# Redesigning a minibinder for a Bacteroidales AAA domain protein

The target was the divergent AAA domain protein from Bacteroidales.

Target sequence: MSLVSTLKNNVLSLKEIMERLSLTGRDNFITGYLNPAMKDGLIEQTHPENPKHPKQKYRLTDKGKDLLKQ

Starting binder: MSARSIIAAAILAFLLAGGDFDEDNSDEEAREAKYIKFFARLLRLNKKRKGEDPFADKFVRKLERFLRLAEERLRRARRRRK

Folding the sequences together gives this model.
């Protein structure tokens, strides 16, 4: 069965996120939403040592998952 | 913690929960109700920021479309159960 029910091990790239949302304006999404979420500790990068890593992906932190529990 | 960071986290959670709908069971009604809750919450948070910048306004309009789509899918799922 899938890991989707826990959401702990899934990651998405910025491209995948933007495509799923049908949005343009990567820079506006990064500065307006993604960066604040990382600063608040809700989202983390898989390659934090190189923020511009070509294979960079994003996931929820435990803090982010706890905040969003329904 | 800012409203934008909560919105971003909610978007990521929604997408990671399988926004593509391919791995859920046949319980379409429960899935669409979950999306309606997420999109409604995102809209509520974003409406307080209306007019702050052009990106936020466009983002709200896309969320509104997704909410309407989820609501229509829920109505169809409920009719199909009969």
């Amino acid at each position: 069965m899938s890991l989707v029910s826990t959401l702990k091990n899934n990651v998405l790239s910025l491209k995948e996120i933007m495509e799923r949302l049908s949005l343009t304006g990567r820079d506006n999404f990064i500065t307006g939403y993604l960066n604040p979420a990382m600063k608040d500790g809700l989202i983390e990068q898989t390659h934090p040592e190189n923020p511009k890593h070509p294979k960079q992906k994003y996931r929820l932190t435990d803090k982010g998952k706890d905040l969003l529990k329904q | 913690m800012s409203a934008r960071s909560i919105i971003a986290a909610a978007i990521l959670a929604f997408l990671l929960a399988g926004g593509d709908f391919d791995e859920d069971n046949s319980d379409e009604e429960a899935r669409e109700a979950k999306y309606i809750k997420f999109f409604a919450r995102l809209l509520r948070l974003n409406k307080k920021r209306k007019g702050e910048d052009p990106f936020a306004d466009k983002f709200v309009r896309k969320l509104e479309r997704f909410l309407r789509l989820a609501e229509e899918r829920l109505r169809r799922a409920r009719r199909r159960r009969k």

All structures and outcomes here were computed, and no affinity was measured.

## Helix 2 and the N-terminus

The first trial, F38M, left predicted affinity about where it was. Neither side chain made lasting contact with the target from this spot in binder helix 2. A salt bridge between binder D20 and target R20 disappeared at no apparent cost.

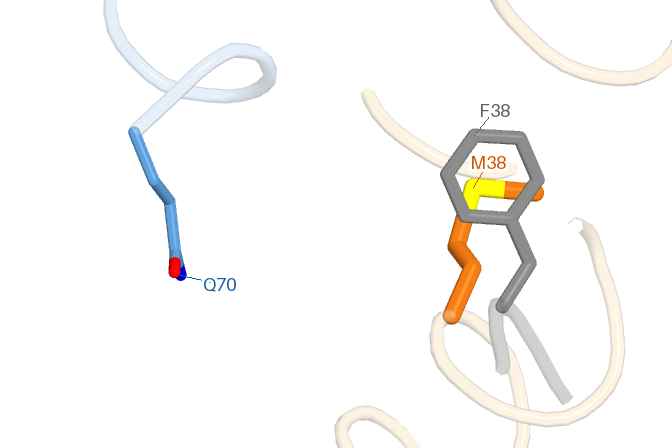
F38M near target Q70, with the old side chain gray, the new one orange and target residues blue. In every panel, a dashed line is a polar contact in that particular model; the discussion ignores those that don't recur across predictions.

With M1K/S5L/A9K, predicted affinity decreased. Binder M1 had rested against target D40, L42 and L67, S5 had hydrogen-bonded to D40, and A9 had touched L42. The variant could not be placed reliably, but lysines plausibly suited that leucine-rich surface poorly.

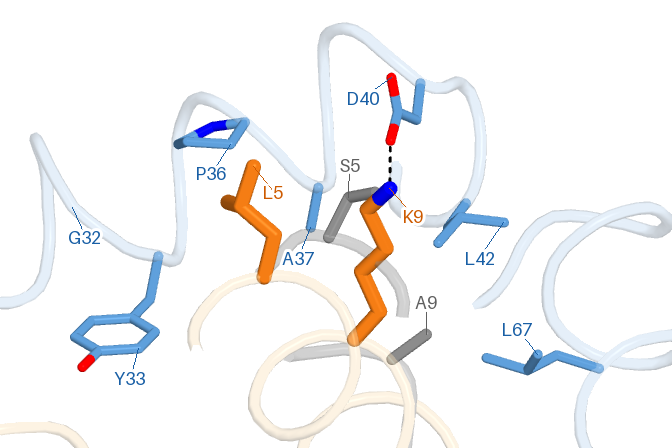
A9K and S5L with target A37, D40, L42 and L67.

## Helices 1 and 3 against the hydrophobic surface

A10M/L12S/L16Q brought a large decrease in predicted affinity. In helix 1, A10 had only grazed the target, whereas L12 sat among target L12, I17, I43, R59 and L60, and L16 lay against target N10, V11, L12 and L60. The new binding mode was uncertain, though polar replacements probably left this hydrophobic surface poorly covered.

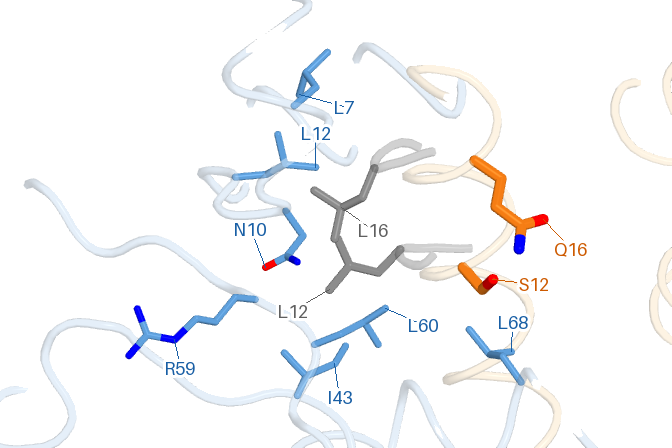
L12S and L16Q with target N10, L12, I43 and L60.

Predicted affinity decreased with A13V/F55D/F66I. A13 had been a marginal contact, but in helix 3, F55 had met target N28, F29 and Y33, and F66 had met L21. No dependable structure emerged. Putting aspartate beside aromatic rings was a likely liability, although it was not tested alone.

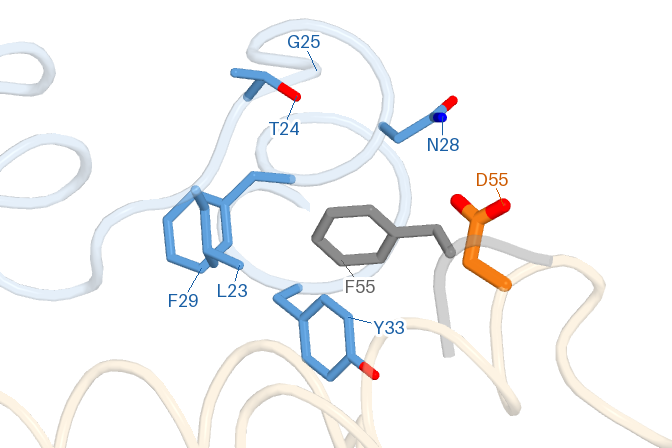
F55D laid onto the earlier design's pose, with target N28, F29 and Y33.

The single change R4F decreased predicted affinity sharply. Arginine had lain along target G32 and Y33 near the start of helix 1. A rigid ring may fit there less well than a flexible, charged chain, but the variant's placement was too uncertain to show why.

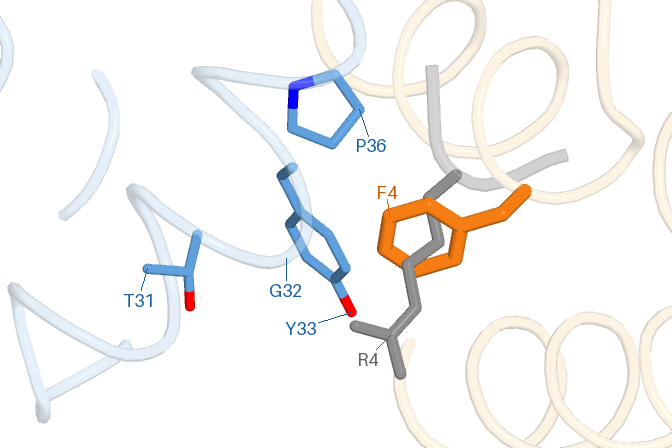
R4F beside target G32, Y33 and P36.

For I7M/L12W/F55H, predicted affinity showed a large decrease. Binder I7 and F55 had both touched target Y33, while L12 occupied the site around target I17 and I43. Tryptophan may have been too bulky or histidine too polar, and no trustworthy complex was available to tell.

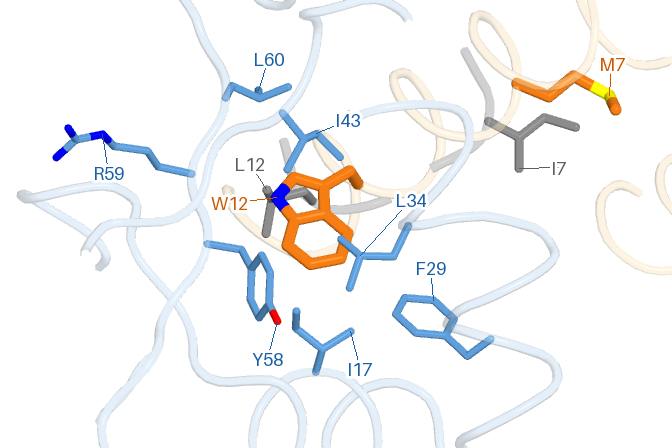
L12W and I7M with target I17, F29, I43 and L60.

I6Q/A8E/L16M decreased predicted affinity and left the binder's position unresolved. I6 had brushed target L42, L67 and L68, A8 had faced Y33, and binder L16 had covered target V11 and L60. Methionine kept position 16 hydrophobic, so the new polar groups were perhaps more suspect, especially glutamate in place of a small methyl group.

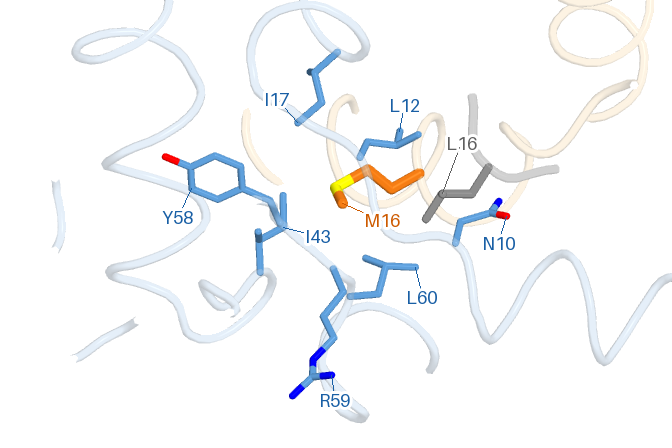
L16M with target N10, L12 and L60.

## The edges of the interface

F38L/R41Q/K62Y made little difference to predicted affinity. In helix 2, leucine grazed target L68, while glutamine gave up arginine's faint contacts with L67 and Q70. In helix 3, tyrosine lay against target L21 and L23 and, like lysine, hydrogen-bonded to the S22 backbone, which may explain the tolerance.

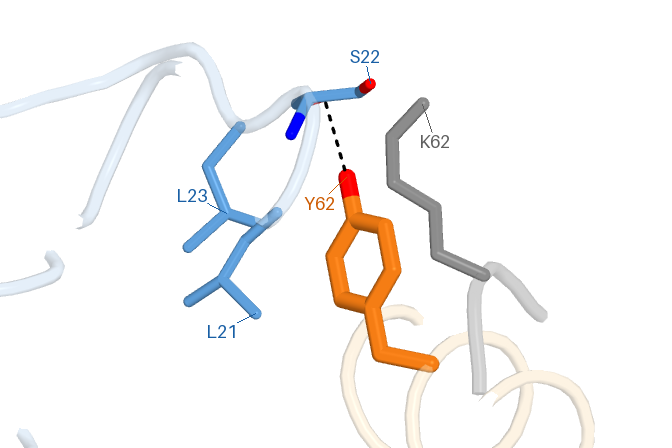
K62Y beside target L21, S22 and L23.

Predicted affinity also held steady with M1P. Proline kept methionine's contacts with target D40 and L67 but missed L42, suggesting that the binder's tip did not need a long side chain. The salt bridge from binder D20 again vanished without evident penalty.

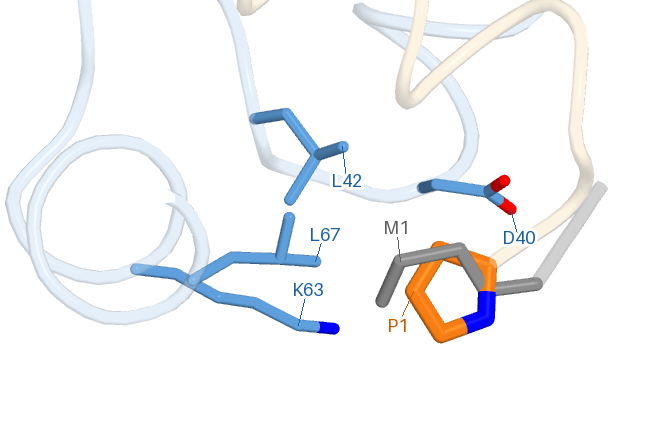
M1P with target D40, L42 and L67.

## Along helix 1

A9L/L15A/G18I produced a large increase in predicted affinity. Where alanine had reached only target L42, binder L9 also met G64, L67 and L68. A15 gave up leucine's contacts with target L12 and I17 but stayed against R20, hydrogen-bonding to it through the backbone. I18 leaned on R20 too, where glycine had made no stable contact.

Elsewhere, binder I11 gained target L23 and F29, while the D20 salt bridge and some helix 3 contacts were lost. Fuller coverage of the leucine patch and a better fit around target R20 could both have helped, but no trial separated them. All three changes were carried forward as the parent sequence.

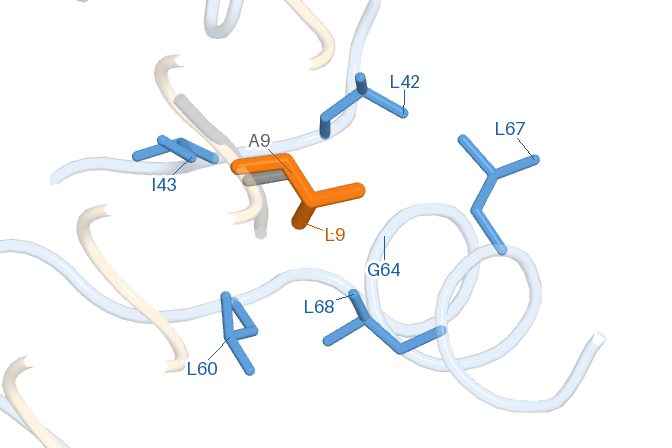
A9L among target L42, G64, L67 and L68.

On this new parent sequence, A8F decreased predicted affinity. Alanine had touched only target Y33, and phenylalanine added F29, L34, A37 and I43. However, binder A13 lost target L60, and K58 and K62 lost hydrogen bonds to the target backbone. Despite new contacts with target N9 and L3, the ring may have wedged the binder into a poorer overall fit.

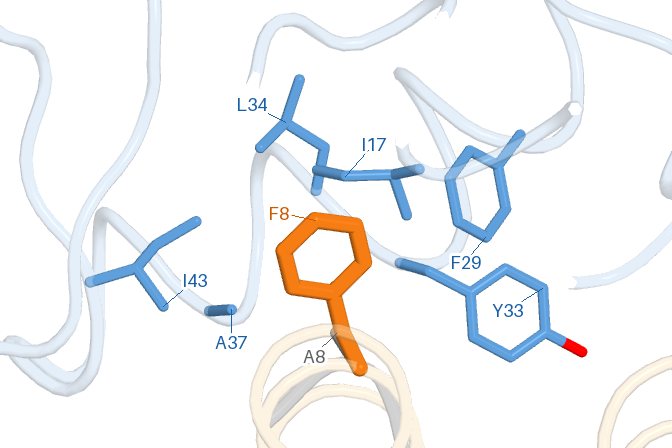
A8F with target F29, Y33, L34, A37 and I43.

I11T left predicted affinity essentially unchanged. Isoleucine had touched target L21, L23 and F29, whereas threonine kept only L21. A smaller side chain may have fitted more easily, offsetting the lost hydrophobic contact.

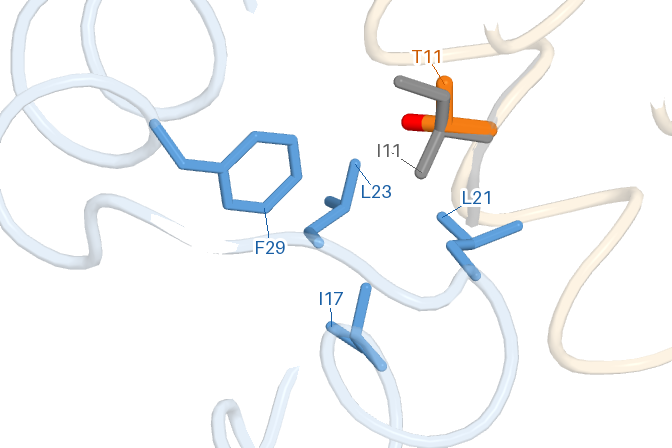
I11T near target L21, L23 and F29.

With I11V, predicted affinity increased. Valine kept target L21 and F29 and let go of L23, while binder K58 lost its hydrogen bond to the target S22 backbone. Valine has roughly threonine's shape with a methyl replacing the hydroxyl, so the site seemed to prefer something both compact and nonpolar. This change joined the parent sequence.

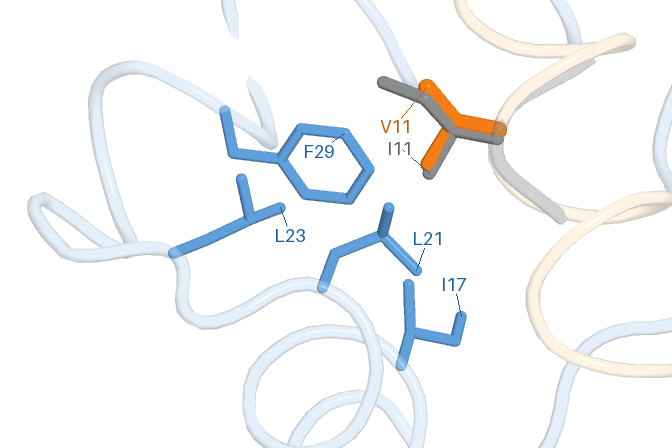
I11V near target L21, L23 and F29.

## Around target Y33 and D40

D53S, in the loop before helix 3, decreased predicted affinity. Serine retained aspartate's hydrogen bond to target Y33 but no longer nestled against that residue. Binder R41 and K62 also lost hydrogen bonds to the target backbone, and F59 lost target L21, though small contacts formed elsewhere. Aspartate's shape or charge may have helped seat the binder.

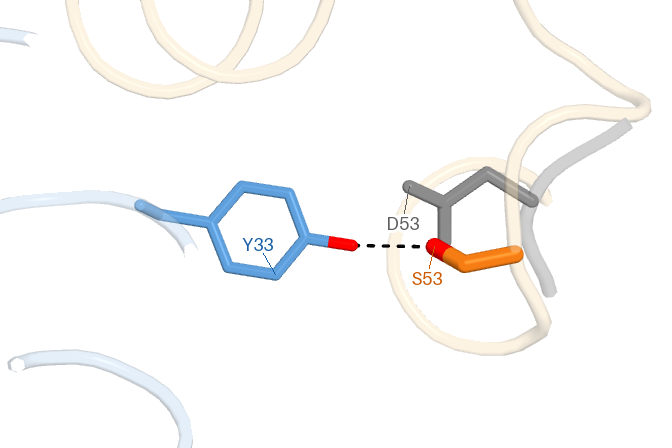
D53S beside target Y33.

Predicted affinity was about the same after S5A. Alanine could not make serine's hydrogen bond to target D40, but stayed against A37 and D40 and added P36. The hydroxyl therefore appeared dispensable when another small residue took its place.

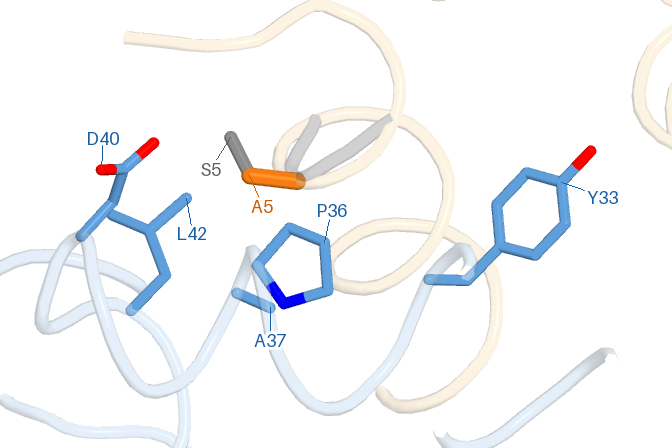
S5A with target P36, A37 and D40.

## Helix 1 and its neighbors

R4D/L12F/L16W decreased predicted affinity. Aspartate touched target Y33 and P36 rather than G32 and Y33. Phenylalanine kept leucine's partners and added target L12. Tryptophan left target V11 and L12, reached V4 and L7, and hydrogen-bonded to the K8 backbone, a bond that binder D20 lost. The larger rings may have displaced useful interactions, but the charge reversal at position 4 could equally have been responsible.

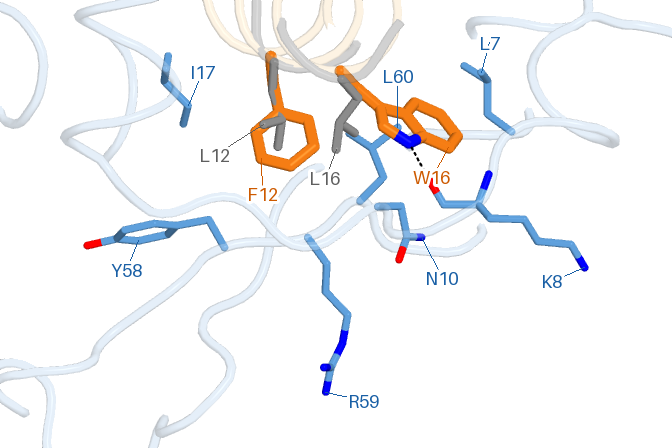
L16W and L12F with target L7, K8, I17 and L60.

After R4K/V11Q/L42F, predicted affinity decreased steeply. Lysine kept target Y33 but lost G32, and glutamine kept L21 but lost F29. In helix 2, phenylalanine lost binder L42's faint touch on target L68, while R41 lost its hydrogen bond to the L67 backbone. A longer polar residue at position 11 plausibly hurt, although the other changes could have contributed.

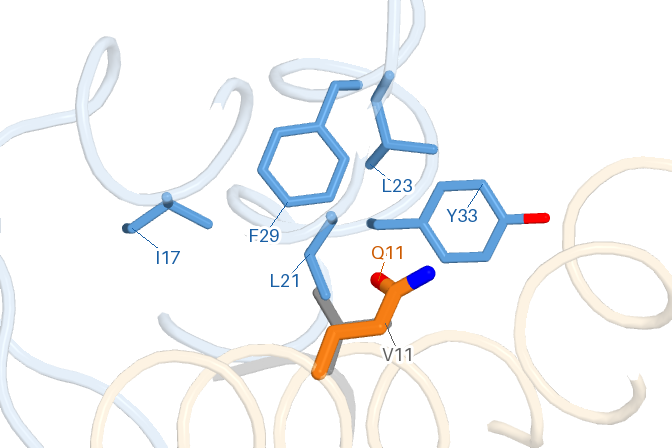
V11Q with target L21, L23 and F29.

## What this target wants from a binder

The best design overall carried A9L/I11V/L15A/G18I. Its modelled interface was confident, and its predicted affinity was far above that of the starting binder.

Final sequence: MSARSIIALAVLAFALAIGDFDEDNSDEEAREAKYIKFFARLLRLNKKRKGEDPFADKFVRKLERFLRLAEERLRRARRRRK

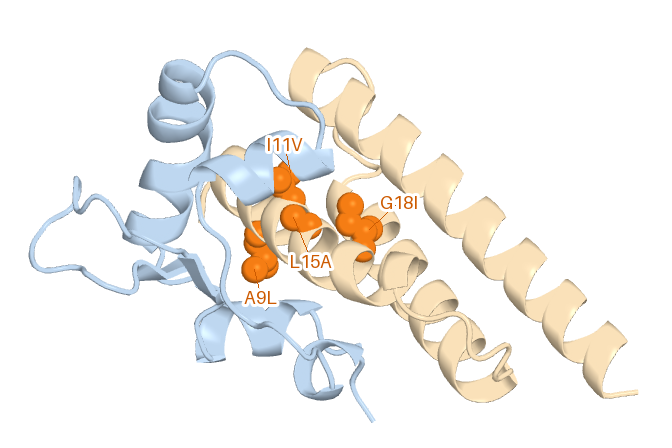
The final complex, with the target pale blue, the binder pale orange and side chains that differ from the start as orange spheres.

The predictions favor a hydrophobic face on helix 1 with carefully sized side chains. Binder L9 covers target L42, L67 and L68, compact V11 meets L21 and F29, L12 sits by I17, I43 and L60, and L16 lies against the target's N10–L12 loop. Small A15 and hydrophobic I18 flank target R20, though their benefit was seen only together with L9.

Around target Y33, the predictions favor arginine over phenylalanine at binder position 4, alanine over phenylalanine at 8, and aspartate over serine at 53. Binder F55 adds an aromatic contact there and was retained. Position 5 accepts serine or alanine, and positions 1, 38, 41 and 62 tolerated the neutral trials' replacements.

The predictions argue against charged or long polar residues on the hydrophobic face, and against large rings at positions 12 and 16, although that evidence came from combined changes. Extra bulk that merely touched more of the target did not reliably increase predicted affinity.